The target is endoribonuclease YbeY from the Terrabacteria group.

Target sequence: MKQMENSFVEINRKFLNIIKPQIIKNCAMASLDIGSKSKCKETISISVITKSKMVELNKQFLQENHPTDVLAFPYSENWFFGRPVKNTKRDGEQKNHLGDIFLCFPIVEEQSKTLNTGLNLEINIMVAHGTLHLLGYDHETSDDQKEMIEKTVEIIKHLKLDHIKAKLSLEKRNE

Starting minibinder: MDVDFDDEDLIFFIRVFGKTKKGPSLDIVEVKRKDVESAEELEALARKIVREKGGKAASIRVRKKNSNEPDSFVSELLPPQ

Predicted structure:
Amino acid sequence: MKQMENSFVEINRKFLNIIKPQIIKNCAMASLDIGSKSKCKETISISVITKSKMVELNKQFLQENHPTDVLAFPYSENWFFGRPVKNTKRDGEQKNHLGDIFLCFPIVEEQSKTLNTGLNLEINIMVAHGTLHLLGYDHETSDDQKEMIEKTVEIIKHLKLDHIKAKLSLEKRNE
Amino acid sequence: MDVDFDDEDLIFFIRVFGKTKKGPSLDIVEVKRKDVESAEELEALARKIVREKGGKAASIRVRKKNSNEPDSFVSELLPPQ
Repeated sequence: MKQMENSFVEINRKFLNIIKPQIIKNCAMASLDIGSKSKCKETISISVITKSKMVELNKQFLQENHPTDVLAFPYSENWFFGRPVKNTKRDGEQKNHLGDIFLCFPIVEEQSKTLNTGLNLEINIMVAHGTLHLLGYDHETSDDQKEMIEKTVEIIKHLKLDHIKAKLSLEKRNE
Repeated sequence: MDVDFDDEDLIFFIRVFGKTKKGPSLDIVEVKRKDVESAEELEALARKIVREKGGKAASIRVRKKNSNEPDSFVSELLPPQ
């Protein structure tokens, strides 16, 4: 039970011929395994959505009228840099759920071209980024930013993707 | 909504999307099949839960109780009534 078999991945029908759900599942599992500093049993939910849907979500939850690349809804705020914080009171069938992630495919596709990462690499970076946020990583200080980049690069390397390109891109976009 | 309400082992997850001072948030309420009689009752209960939690939206998922399989999508409720 080291790998998350219960991750929910839903891809809007418009994108099913472009993105295979298994790519997203593999990245989510790698992100949970590498991002957690303890034995991880947690699950996440990832939905790949349209620009219009992301605009709707941003308007409701961030009071913004434009889409963003990724939006995360933590179920548990009981994580700090890959470690669970004690005193969670959850039970039931979803007790190990970290949260839900929404990826705006058109924005991610545009970013992949602007940043010259390519679509496959950019999708994996975004899934890893969202998952690490649910695991309590952030980038409020330069040390925190460095740790999050290092974990992302480690995930990308594990997936046998271009981790050198990922590192260079992540360092530049986080200036 | 394509749910087989004859399967008494079902458990529903009402996933309430909201906002706290720290940003977007998720809450999940579990509802056993035996506690609702129909899809219409399930949807009404979900809207009530969204209002009670101060949420903005919900989705409903379903799984067989104690299964290791992923949840299945049931419906989405945006915005709350």

All structures and outcomes described here were predicted by a model, and none was checked by experiment.

## Trial 1

Phe17Tyr + Leu26Val + Arg61Tyr + Asn66Thr was strongly disfavored by the calculation relative to the starting design. Originally, binder Phe17 lay against target Phe61, Phe73, Asp100 and Phe102, while binder Leu26 paired its backbone with target Pro74. The variant could not be placed reliably, so no single mutation could be blamed.

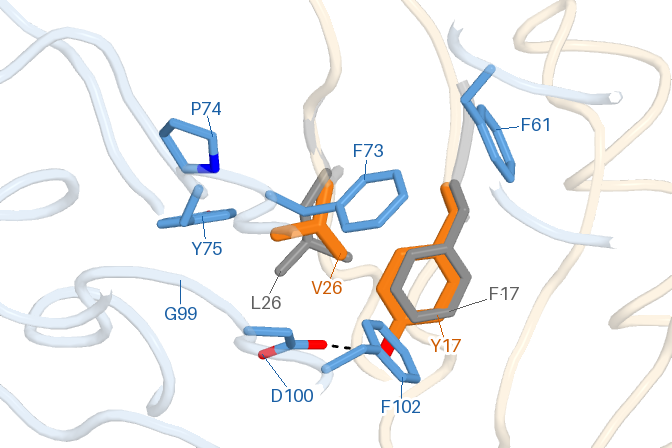
Leu26Val and Phe17Tyr (old side chains gray, new ones orange) with target residues in blue, including Phe61, Phe73 and Asp100. The close-ups each come from a single predicted structure, whose polar contacts are dashed; some don't hold up in repeat predictions, and the text doesn't count them.

## Trial 2

The calculation also strongly disfavored Phe17Tyr + Leu26Pro + Glu30Arg + Lys56Asp. No dependable complex emerged. Proline lacks an amide hydrogen and suits strands poorly, so it may have disrupted the backbone pairing with target Pro74.

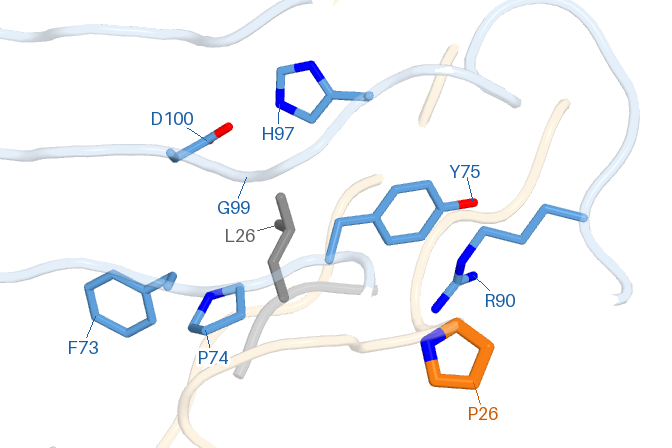
Leu26Pro, overlaid on the earlier pose, near target Phe73, Pro74 and Tyr75.

## Trial 3

Pro24Leu + Ser72Lys was favored and became the current lead. In the binder's second strand, Pro24 had touched target Leu62 and Phe73; leucine kept both and also reached Phe61 and Leu71. Binder residue 72 made no lasting contact in either form. Fuller coverage of the hydrophobic patch was therefore the likelier explanation, although neither mutation was tried alone.

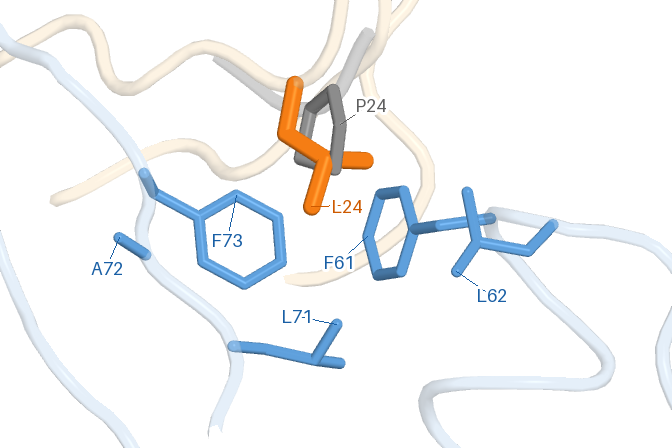
Pro24Leu with target Phe61, Leu62, Leu71 and Phe73.

## Trial 4

Against the new lead, Phe13Ile + Leu26Ile was heavily disfavored. Binder Phe13 had rested on target Glu93 and Gln94. Isoleucine may have been a poor substitute for its broad ring, but the variant's placement was too uncertain to tell.

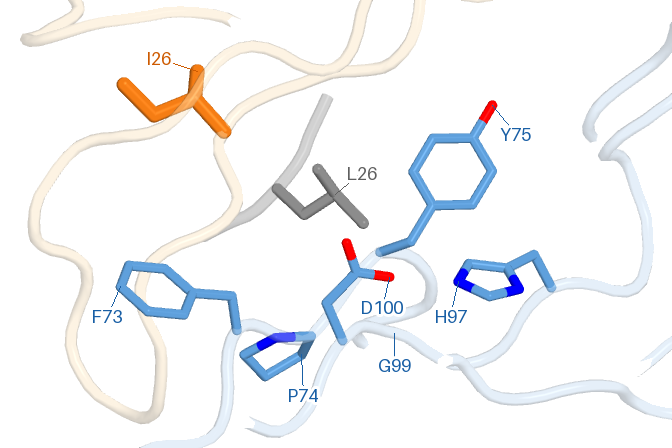
Leu26Ile, superimposed on the earlier pose, beside target Phe73, Tyr75 and Asp100.

## Trial 5

Glu30Asp + Lys65Arg + Asp71Pro was disfavored by a wide margin. In the current lead, Glu30 hydrogen-bonded to the backbone of target Glu93 and Gln94, and binder Asp71 also bonded to Gln94. Altering both may have loosened the hold on this target loop, though no reliable structure showed it.

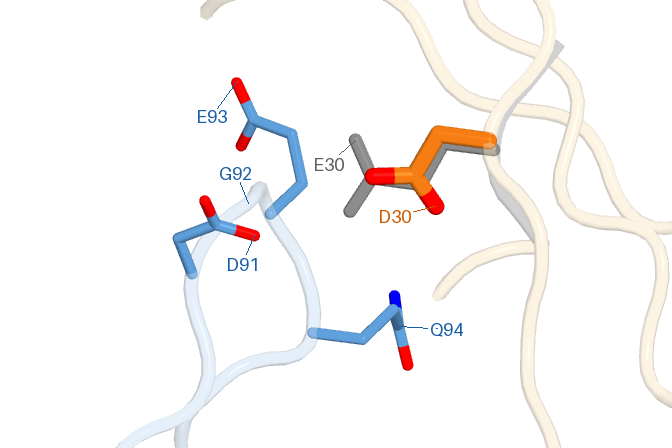
Glu30Asp, laid over the earlier pose, with target Asp91 through Gln94.

## Trial 6

The calculation strongly disfavored Asp27Trp + Asn66Arg + Asn68Leu. Binder Asp27 and Asn68 had only grazed the target, and Asn66 had bonded through its backbone to target Glu93. These modest contacts did not explain why the variant lacked a well-defined pose.

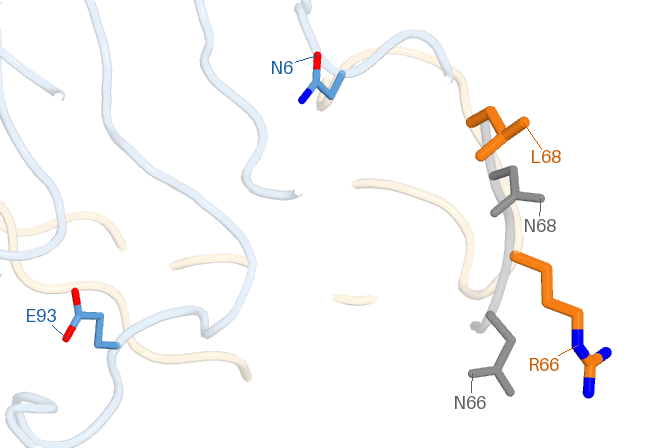
Asn68Leu and Asn66Arg with target Asn6 and Glu93.

## Trial 7

Ile28Met + Ala57Gly was sharply disfavored. Binder Ile28 had sat against target Tyr75, Gln94 and His97, whereas binder Ala57 hardly reached the target. The variant's position was unresolved. Both replacements, especially glycine, add flexibility and may have destabilized the binder's strands.

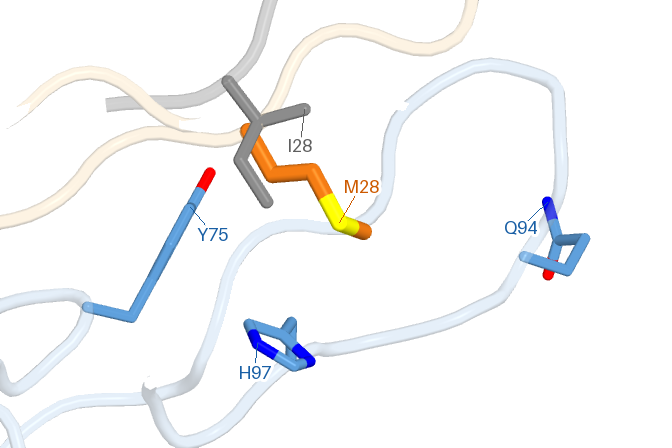
Ile28Met with target Tyr75, Gln94 and His97.

## Trial 8

Phe13Leu + Pro70Leu + Glu76Thr + Leu78Met was disfavored, though less severely. Binder Leu13 kept contact with target Gln94 but lost Glu93, as did binder Ile11, and the hydrogen bond from binder Glu30 to Glu93 disappeared. Glu76Thr removed a salt bridge to target Lys53, while binder Leu70 and Met78 offered little in return. These losses plausibly added up.

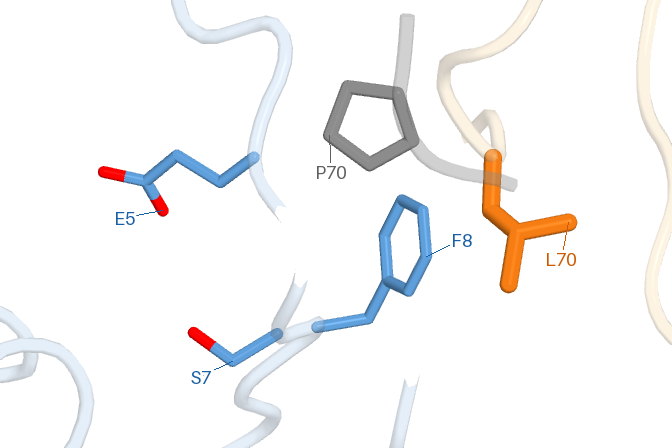
Pro70Leu with target Glu5, Ser7 and Phe8.

## Trial 9

The calculation heavily disfavored Phe13Tyr + Leu26Gln + Arg61Lys + Lys65His. No trustworthy pose was found. Glutamine may have suited target Phe73 and Tyr75 less well than leucine, and lysine may not have reproduced the hydrogen bond from binder Arg61 to target Ser45.

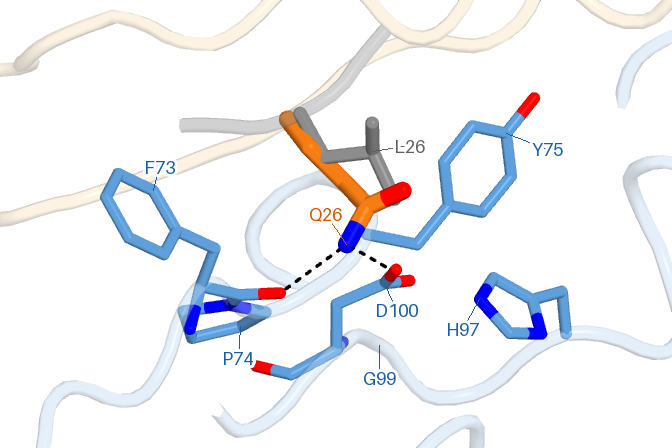
Leu26Gln near target Phe73, Tyr75 and Asp100.

## Trial 10

Phe17Tyr + Ala57Met + Phe73Ser + Val74Ile was favored, and all four mutations entered the current lead. Binder Tyr17 preserved the aromatic packing and added a hydrogen bond to target Asp100. In the third strand, Met57 settled against target Gln60 and Phe61, which alanine had only brushed. Binder Ser73 gave up packing against target Glu10, and binder Ile74 stayed clear of the interface.

The new hydroxyl and longer hydrophobic side chain probably helped. Phe17Tyr had also appeared in trials 1 and 2, which shows why a disfavored combination does not condemn each member.

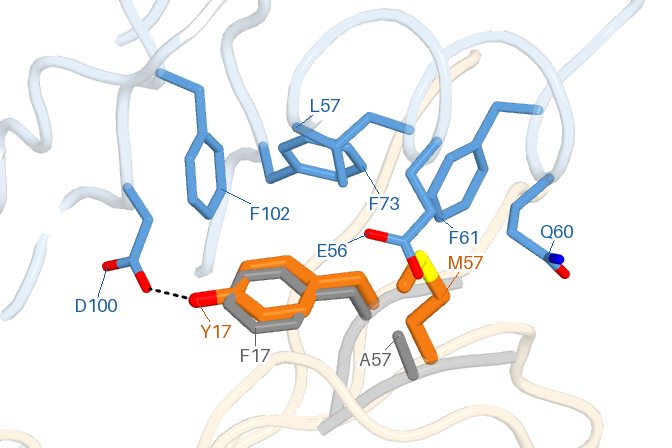
Phe17Tyr and Ala57Met with target Gln60, Phe61, Phe73, Asp100 and Phe102.

## Trial 11

Tyr17Leu + Lys19Gln + Glu30Tyr + Arg61Tyr was strongly disfavored. Binder Tyr17 and Arg61 had both engaged target Asp100, through a hydrogen bond and a salt bridge respectively. Removing that hydroxyl and positive charge may have contributed, but the new contacts could not be assigned.

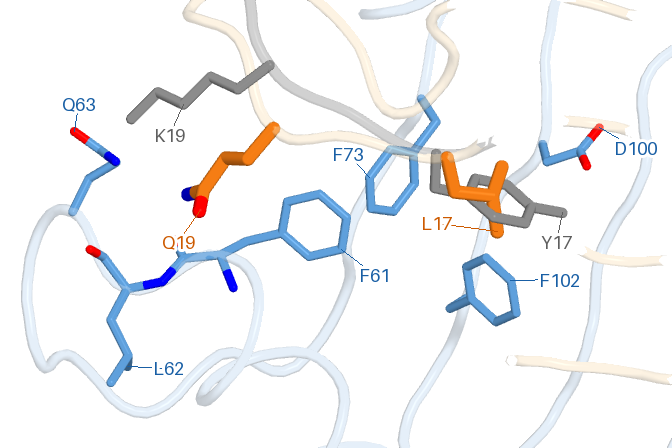
Tyr17Leu and Lys19Gln, overlaid on the earlier pose, near target Phe61, Phe73 and Asp100.

## Trial 12

By a large margin, the calculation disfavored Tyr17Phe + Ser25Thr + Glu30Ile. The complex was poorly defined. Phenylalanine had been accommodated at binder position 17 before, so suspicion fell more on Ile30, whose side chain cannot hydrogen-bond to the target backbone.

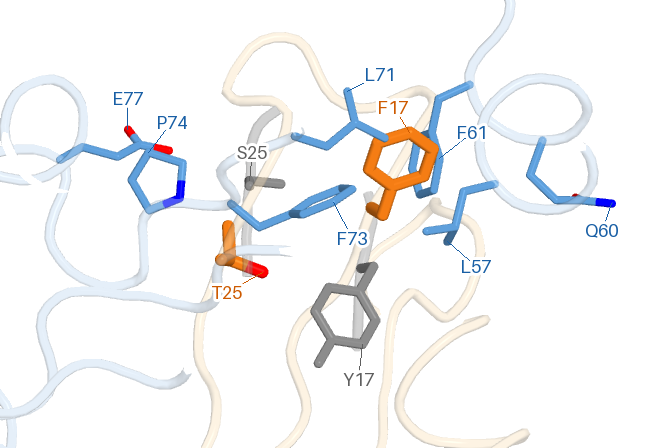
Tyr17Phe and Ser25Thr, placed on the earlier pose, with target Phe61, Phe73 and Pro74.

## Trial 13

Lys22Phe + Met57Leu + Ser73Lys was strongly disfavored. Binder Lys73 gained a salt bridge to target Glu10, but binder Phe22 found no stable partner. Binder residue 57 lost contact with target Gln60 and Phe61, and binder Lys56 lost its hydrogen bond to the Gln60 backbone. The new charge pair apparently could not offset a looser grip on this target helix.

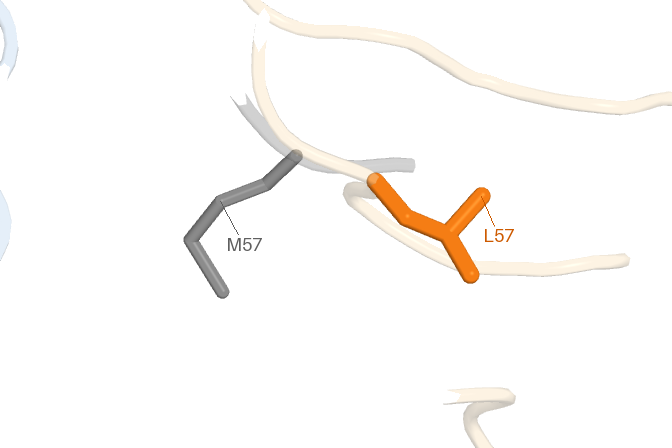
Met57Leu, with the old binder laid onto the new pose and no target residue near enough to draw.

## Trial 14

Leu26Val + Ile28Asp was neither favored nor disfavored, and the current lead was retained. Binder Val26 no longer reached target Gly99 and Asp100, but kept Phe73 and Tyr75 and extended its backbone pairing from Pro74 to include Ser76. Binder Asp28 kept target Tyr75 but lost Gln94. Gains and losses seemed to cancel.

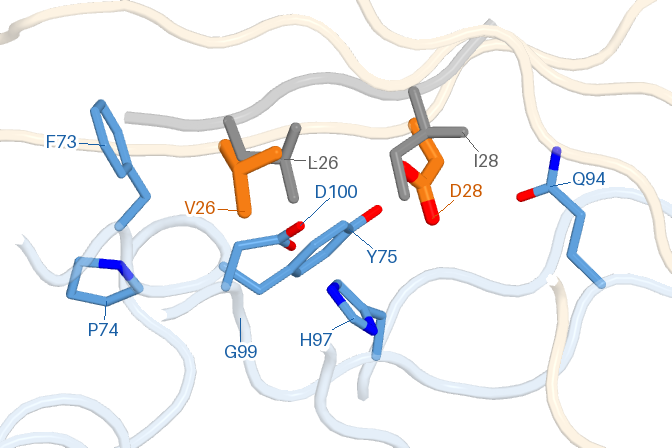
Leu26Val and Ile28Asp with target Phe73, Pro74, Tyr75 and Gln94.

## Trial 15

The calculation favored Glu30Asp + Ser59Ile + Asn66Gly, which was carried forward. Binder Ile59 met target Phe102, where serine had made no stable contact. The shorter binder Asp30 kept the bond to the backbone of target Glu93 but not Gln94, and binder Gly66 only skimmed Glu93. Added hydrophobic packing may have outweighed the losses, which included the salt bridge from binder Arg61 to target Asp100.

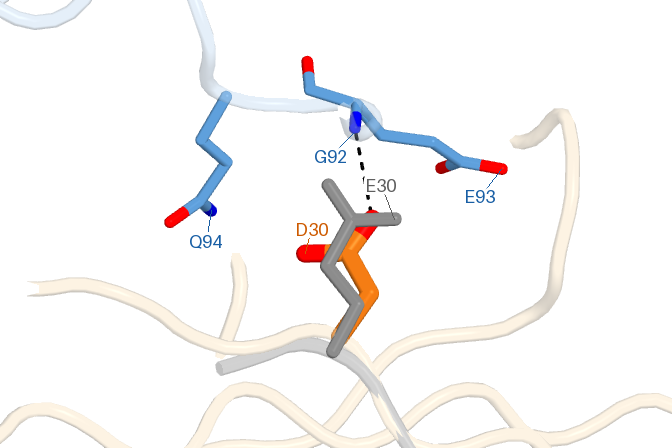
Glu30Asp with target Gly92, Glu93 and Gln94.

## What the target wants

The best design, strongly favored over the start, carried Phe17Tyr + Pro24Leu + Glu30Asp + Ala57Met + Ser59Ile + Asn66Gly + Ser72Lys + Phe73Ser + Val74Ile.

Final sequence: MDVDFDDEDLIFFIRVYGKTKKGLSLDIVDVKRKDVESAEELEALARKIVREKGGKMAIIRVRKKGSNEPDKSISELLPPQ

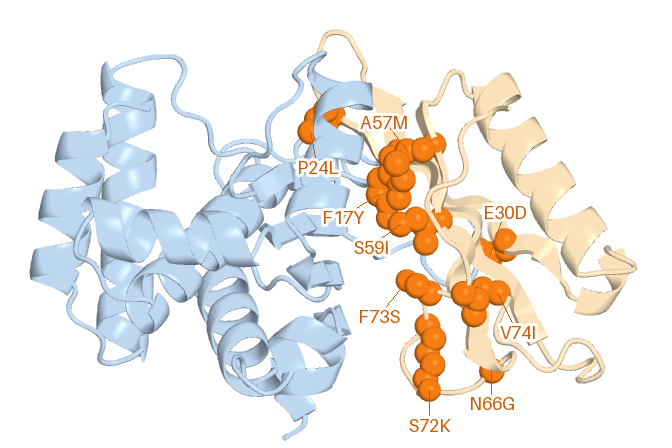
The final complex, with the target pale blue, the binder pale orange and side chains changed from the start as orange spheres.

The predictions favor hydrophobic coverage of target Phe61, Phe73 and Phe102. On the binder, this means leucine at 24, methionine at 57, isoleucine at 59 and a tyrosine at 17 that also bonds to target Asp100. Position 26 suits leucine or possibly valine, with its backbone paired to target Pro74.

Along the target loop from Gly92 to His97, the favored designs kept binder Phe13 and Ile28 for packing, and Arg15, Arg63, Asp71 and an acidic residue at 30 for polar contacts.

The predictions argue against proline or glutamine at binder position 26, a nonacidic residue at 30, and replacing Phe13, Met57 or Arg61, although each warning rests on mutations made in combination.